# Comparing minibinder variants against an eL8-family protein

The target is Ribosomal protein eL8/eL30/eS12/Gadd45 domain-containing protein.

Target sequence: MNSNQWMSLLGLANRARKIISGEELTVKEIRSGKAKLVILARDASANTKKKITDKCGSYHVPYKMVENRYLLGQAIGKEARVVAAILDEGFAKKLMTLLD

Starting minibinder sequence: HKTPKEERIEIADEIIEKFYSDAAKILFSVMEGLHSMLKKAGMDTPEGIKILSKIYDILEQTIMKTSAEIEAEIRNLANQ

This is the structural model for those sequences.
Amino acid sequence: MNSNQWMSLLGLANRARKIISGEELTVKEIRSGKAKLVILARDASANTKKKITDKCGSYHVPYKMVENRYLLGQAIGKEARVVAAILDEGFAKKLMTLLD
Amino acid sequence: HKTPKEERIEIADEIIEKFYSDAAKILFSVMEGLHSMLKKAGMDTPEGIKILSKIYDILEQTIMKTSAEIEAEIRNLANQ
Repeated sequence: MNSNQWMSLLGLANRARKIISGEELTVKEIRSGKAKLVILARDASANTKKKITDKCGSYHVPYKMVENRYLLGQAIGKEARVVAAILDEGFAKKLMTLLD
Repeated sequence: HKTPKEERIEIADEIIEKFYSDAAKILFSVMEGLHSMLKKAGMDTPEGIKILSKIYDILEQTIMKTSAEIEAEIRNLANQ
């Protein structure tokens, strides 16, 4: 019942062109400082999770986990995605409260 | 060298992106204000927070539905 508020907000952020996805592009934007929040699917491979969370730690970018790649992909109008980054601080701040 | 139509399409994209970004900022500001009012009144109980969540859902869904219609209209105008 509780809603997929984070999915709806992520969809809005995507329409505002404030979302990127994919492992390589996410790492690039973590390094550049443009990534304000990283969303990572719990069913991502152990290697992917370690790589992304290590980069987030090194560059002081917060991250949050969502249940699986299909929910994350659906939220941003794609089939499946294991990682996405939010490039806007306002969206990132609100998403963090919804994903606590 | 961009044609006038290509330029209009780019501007339409920018308008739409700005609209969604600004609509979200307004939504967040409204929700912050409502939460502050509930807290000040001692109504930030679990029930009060659930009501705020319902209000958020209604406003967000309205933005998404209404904005999609306006988005289509702006894109059609750019393509004329």

All structures and binding outcomes here are computed rather than measured.

1. Q: Tyr56, in the binder's second helix, rests against target Gln5. Should I prioritize Tyr56Phe when choosing which binders to make? A: No, predicted binding falls, and the starting design remains the running best. The variant cannot be placed reliably on the target, so contacts offer no explanation.

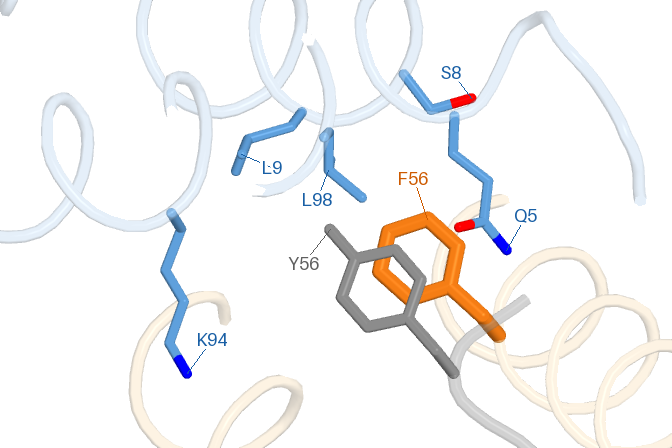
Tyr56Phe near target Gln5, Leu9 and Lys94, with the old side chain gray, the new one orange and target residues blue. Dashes in these pictures mark polar contacts in a single prediction; the text counts only contacts that most of the models share.

2. Q: Binder Glu60, in the second helix, lies against target Ser8. Does Glu60Leu favour or disfavour binding? A: It favours predicted binding and joins the running best. The leucine touches target Ser8 and Leu12, while binder Met64 gains contact with target Gly11. A nonpolar side chain probably suits this patch better than a charge that is costly to bury.

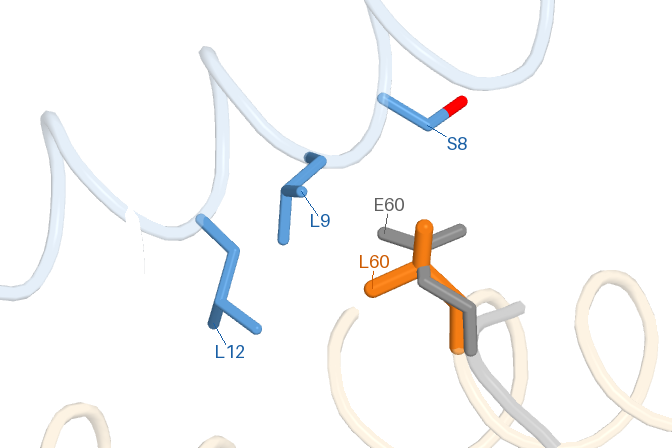
Glu60Leu with target Ser8, Leu9 and Leu12.

3. Q: Binder Asp57, in the second helix, hydrogen-bonds to target Gln5. Would the Asp57Leu variant lose grip? A: Yes, its modelled grip loosens, so the edit is dropped. The leucine only grazes target Asn4, Gln5 and Ser8, and binder Ser53 also loses a hydrogen bond to Gln5. These polar losses seem to outweigh a new contact between binder Leu60 and target Leu9.

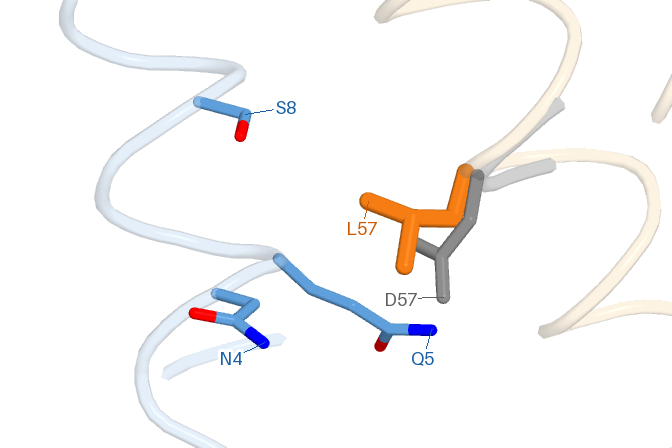
Asp57Leu with target Asn4, Gln5 and Ser8.

4. Q: Binder Glu17, in the first helix, forms a salt bridge with target Arg17, while binder Asp57 bonds to target Gln5. Would you expect Glu17Arg with Asp57Ala to help engagement? A: No, the pair is predicted to hinder it and is not kept. The new arginine puts positive charge beside target Arg17, and binder positions 53 and 57 each lose a hydrogen bond to target Gln5. Either edit could be responsible.

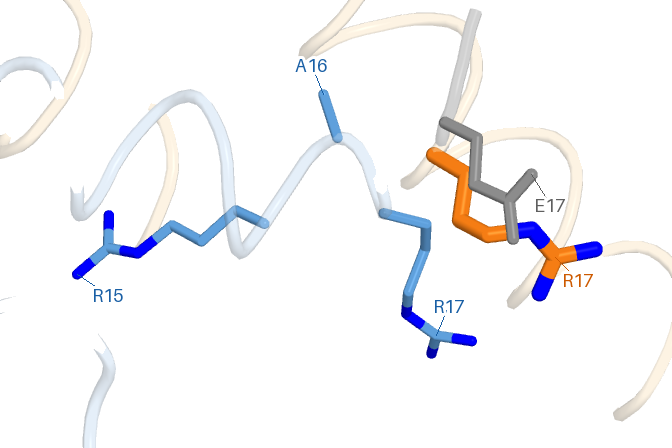
Glu17Arg with target Arg15, Ala16 and Arg17.

5. Q: Binder Ala68, in the second helix, has no lasting target contact. What's the verdict on Ala68Asn? A: Neutral. Predicted binding is about the same, and the running best stands. The asparagine hydrogen-bonds to target Arg15, perhaps merely replacing bonds to water.

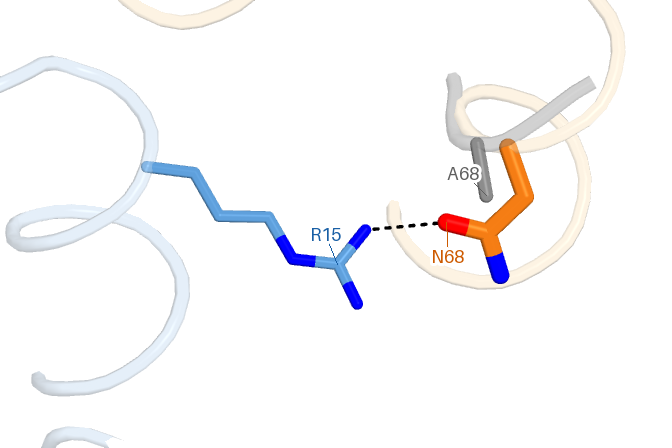
Ala68Asn with target Arg15.

6. Q: Binder Glu17 pairs with target Arg17, and binder Met64, in the second helix, contacts target Gly11, Leu12 and Arg15. Should I prioritize Glu17Val with Met64Leu? A: Yes, predicted binding rises greatly, and both enter the running best. The valine gives up the salt bridge but sits against target Ala16 and Arg17, while the leucine meets target Ser8, Leu12 and Arg15. Binder Leu60 reaches target Leu9, and binder Tyr56 leaves target Gln5. Better nonpolar fit is plausible, though neither edit can be credited alone.

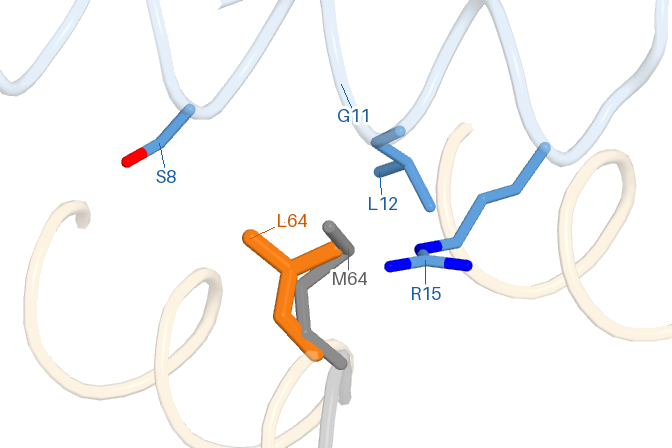
Met64Leu with target Ser8, Gly11, Leu12 and Arg15.

7. Q: Binder Phe28, in the first helix, nestles among target Leu9, Gly90, Phe91 and Lys94. Does Phe28Tyr favour or disfavour binding? A: It strongly disfavours computed binding, so phenylalanine stays. The tyrosine loses target Gly90 and Phe91, suggesting that this largely nonpolar site accommodates a hydroxyl poorly.

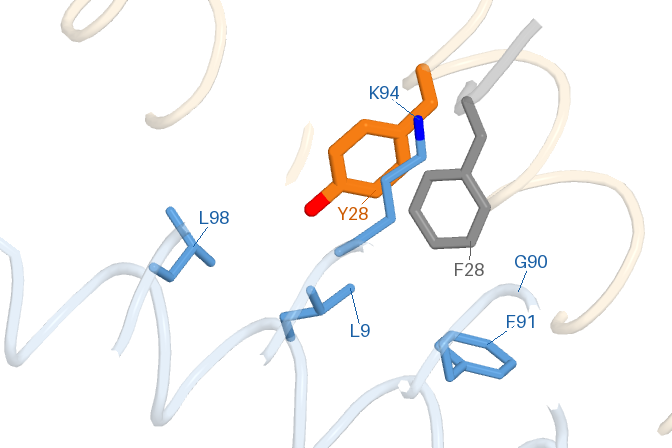
Phe28Tyr with target Leu9, Gly90, Phe91 and Lys94.

8. Q: Binder Leu64 touches target Ser8, Leu12 and Arg15. If the Leu64Ala variant were made, would it lose grip? A: Yes, its predicted grip loosens sharply, and leucine is retained. Alanine only brushes target Arg15 and is probably too short to cover this surface.

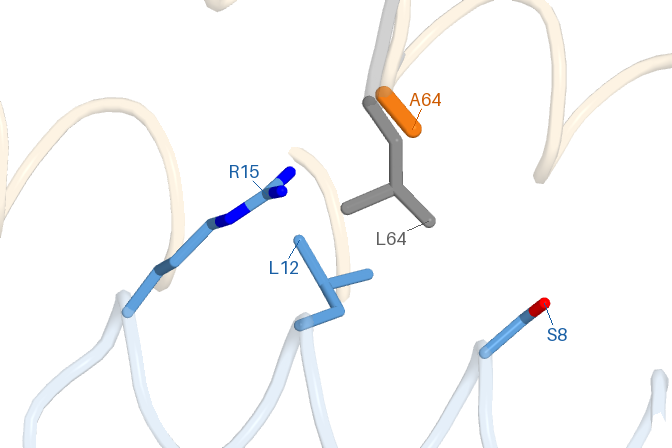
Leu64Ala with target Ser8, Leu12 and Arg15.

9. Q: Binder Phe28 spans target Leu9, Gly90, Phe91 and Lys94. Would you expect Phe28Gln to help engagement? A: No, it is expected to hinder engagement and is set aside. Glutamine keeps just a glancing contact with target Lys94, again suggesting a site suited to a nonpolar ring.

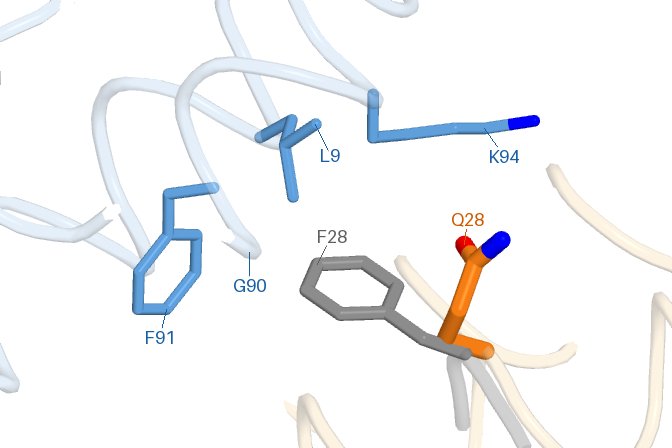
Phe28Gln with target Leu9, Gly90, Phe91 and Lys94.

10. Q: Binder Val17 lies against target Ala16 and Arg17. What's the verdict on Val17Met? A: Unfavourable, with weaker predicted binding, so valine stays. Methionine touches the same residues, leaving the result unexplained by contacts. Its more flexible chain may cost more to hold in place.

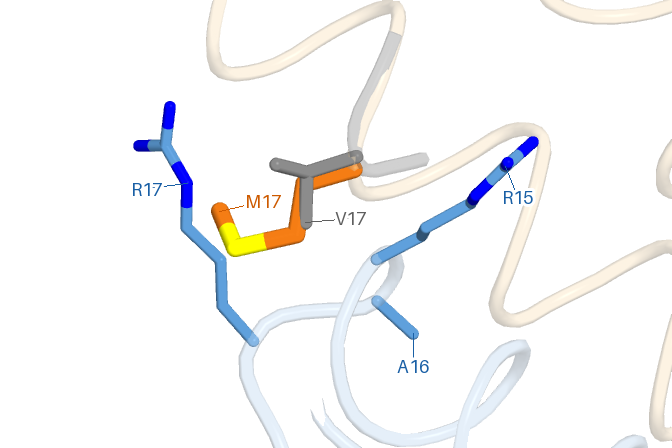
Val17Met with target Arg15, Ala16 and Arg17.

11. Q: Binder Tyr20, in the first helix, covers target Leu12, Arg15 and Ala16. Should I prioritize Tyr20Trp? A: No, computed binding falls, and the running best stands. Tryptophan keeps those partners, and binder Ser67 and Glu71 even gain contacts with target Arg15. The contacts do not explain the decline, though the larger ring may fit awkwardly.

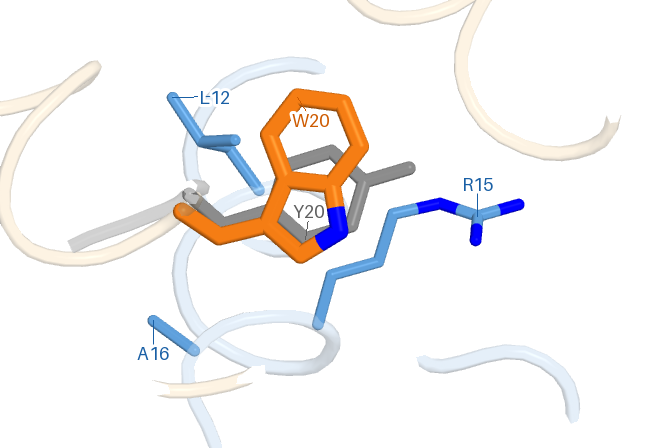
Tyr20Trp with target Leu12, Arg15 and Ala16.

12. Q: Binder Glu71, in the second helix, makes no consistent target contact in the running best. Does Glu71Asp favour or disfavour binding? A: It disfavours predicted binding and is dropped. The shorter aspartate makes no consistent contact either, so the cause is unclear.

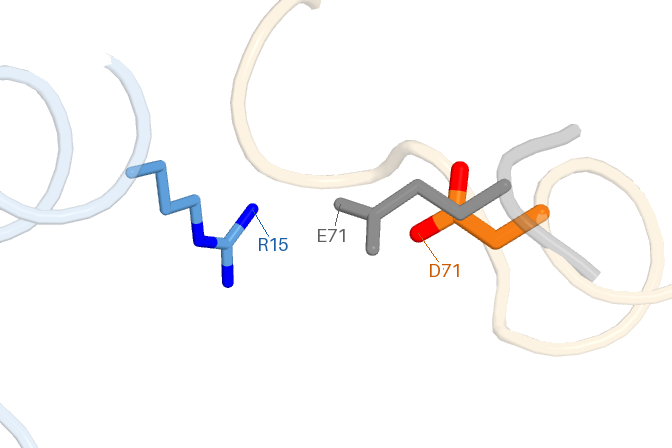
Glu71Asp with target Arg15.

13. Q: Binder Ser21, in the first helix, skims target Ala16 and Lys18. Would the Ser21Asp variant lose grip? A: No, its modelled grip stays about the same, and the edit is not carried forward. Salt bridges form between the aspartate and target Lys18, and between binder Lys25 and target Asp88. Repulsion between the new aspartate and target Asp88 may cancel those gains.

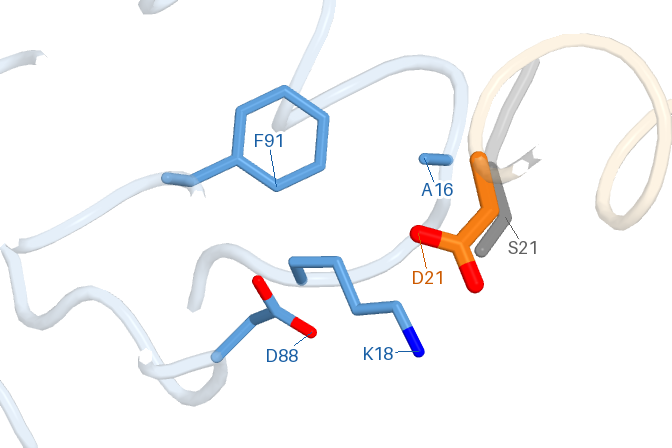
Ser21Asp with target Ala16, Lys18 and Asp88.

14. Q: In the binder's second helix, Ser53 hydrogen-bonds to target Gln5, and Leu64 meets target Ser8, Leu12 and Arg15. Would you expect Ser53His with Leu64Tyr to help engagement? A: No, predicted engagement is far poorer, and neither is kept. The tyrosine retains leucine's partners and hydrogen-bonds to the target backbone at Ser8 and Leu12. However, the histidine hardly reaches target Gln5, and binder Gln61 loses its hydrogen bond to target Ser8. Extra bulk at either position could be the cause.

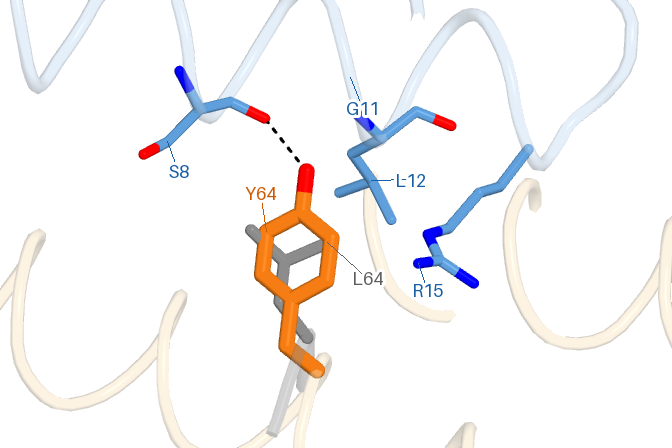
Leu64Tyr with target Ser8, Gly11, Leu12 and Arg15.

15. Q: Binder Leu60 sits against target Ser8, Leu9 and Leu12. What's the verdict on Leu60Ala? A: Unfavourable, with much weaker predicted binding, so leucine stays. Alanine only grazes target Ser8. Although polar contacts appear elsewhere, binder Tyr20 loses target Leu12, and binder Phe28 loses target Gly90 and Phe91. The leucine seems to help seat the first helix too.

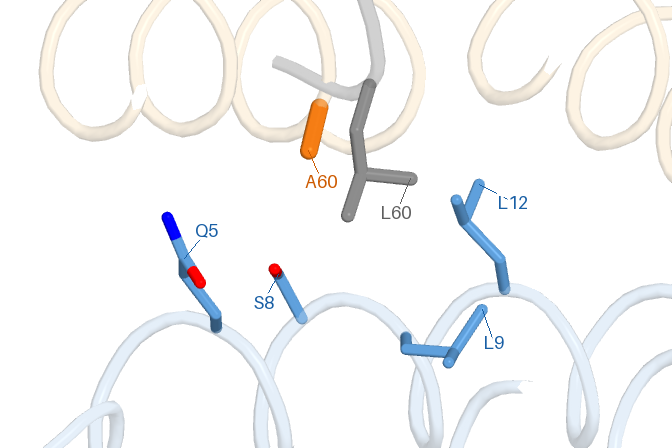
Leu60Ala with target Gln5, Ser8, Leu9 and Leu12.

16. Q: Binder Tyr56 now rests against target Lys94. Should I prioritize Tyr56Phe in this running best? A: Yes, predicted binding rises, and the edit is carried forward. The phenylalanine keeps target Lys94 and adds target Leu9, plausibly extending the nonpolar contact. The same edit fares worse in variant 1, so its effect appears to depend on the edits adopted since.

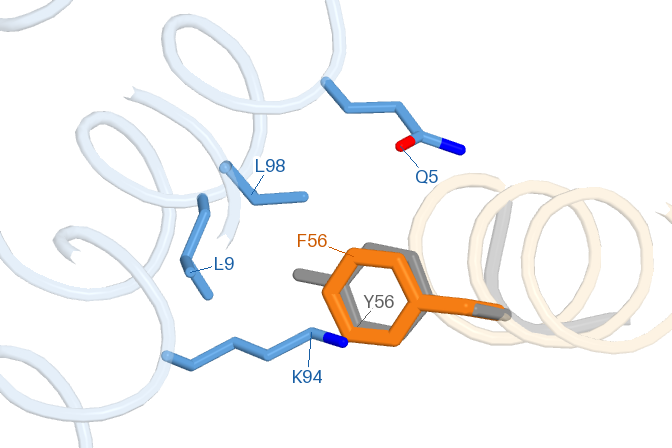
Tyr56Phe with target Gln5, Leu9, Lys94 and Leu98.

17. Q: In the binder's second helix, Lys50 has no lasting target contact, while Leu60 touches target Ser8, Leu9 and Leu12. Does Lys50Tyr with Leu60Ala favour or disfavour binding? A: The pair strongly disfavours computed binding and is dropped. The tyrosine finds no stable partner, the alanine scarcely reaches target Ser8 and Leu12, and binder Ala24 loses target Leu12. Variant 15 suggests that Leu60Ala alone could account for this.

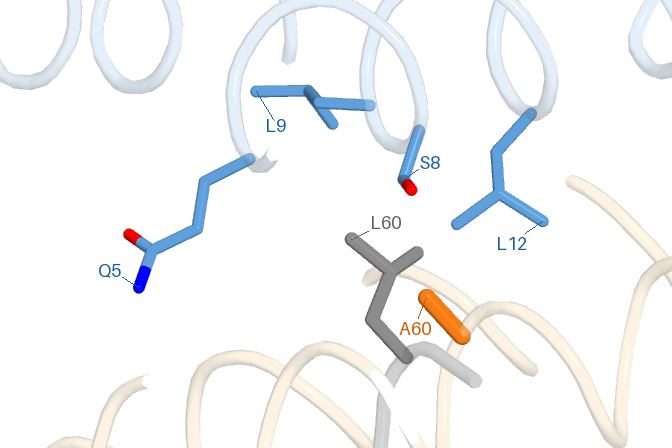
Leu60Ala with target Gln5, Ser8, Leu9 and Leu12.

18. Q: Binder Glu32, in the first helix, forms a salt bridge with target Lys93. Would the Glu32Asp variant lose grip? A: No, its predicted grip is about the same, and the running best stands. The shorter aspartate loses the bridge, which therefore seems to contribute little.

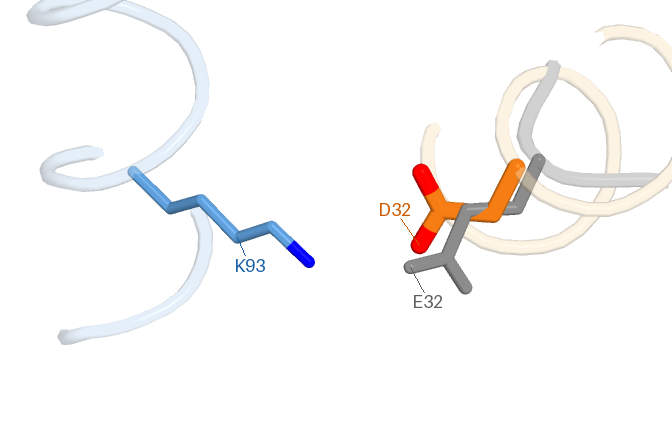
Glu32Asp with target Lys93.

The best design overall carries Glu17Val, Tyr56Phe, Glu60Leu and Met64Leu. It is predicted to bind far better than the start, with a confidently modelled interface.

Final sequence: HKTPKEERIEIADEIIVKFYSDAAKILFSVMEGLHSMLKKAGMDTPEGIKILSKIFDILLQTILKTSAEIEAEIRNLANQ

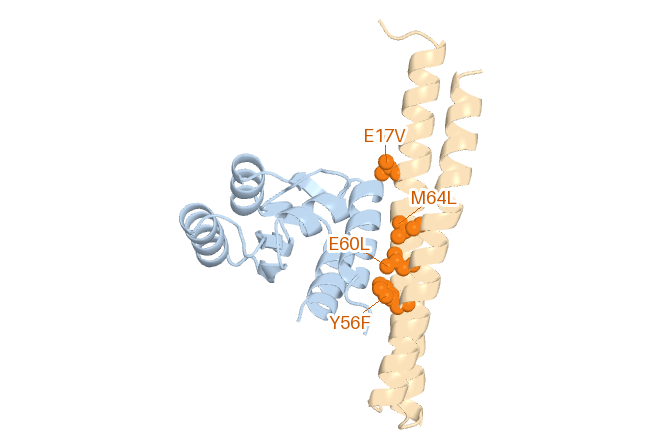
The final complex, with the target pale blue, the binder pale orange and side chains that differ from the start as orange spheres.

For this target, the predictions favour well-fitted nonpolar side chains over its Leu9, Leu12, Ala16 and Phe91. Binder Phe28, Leu60 and Leu64 matter most among the positions tested singly. They are supported by valine at binder position 17, tyrosine at 20 and, once the other adopted edits are present, phenylalanine at 56. Binder Ala24 also touches this surface but is untested. Near target Gln5, the predictions favour keeping the small polar binder residues Asp57 and, less certainly, Ser53.

The predictions argue against alanine at binder positions 60 or 64, polar groups at 28, and larger replacements such as methionine at 17 or tryptophan at 20. Adding or removing polar contacts through binder positions 21, 32 and 68 changes little, so they favour securing the nonpolar fit first.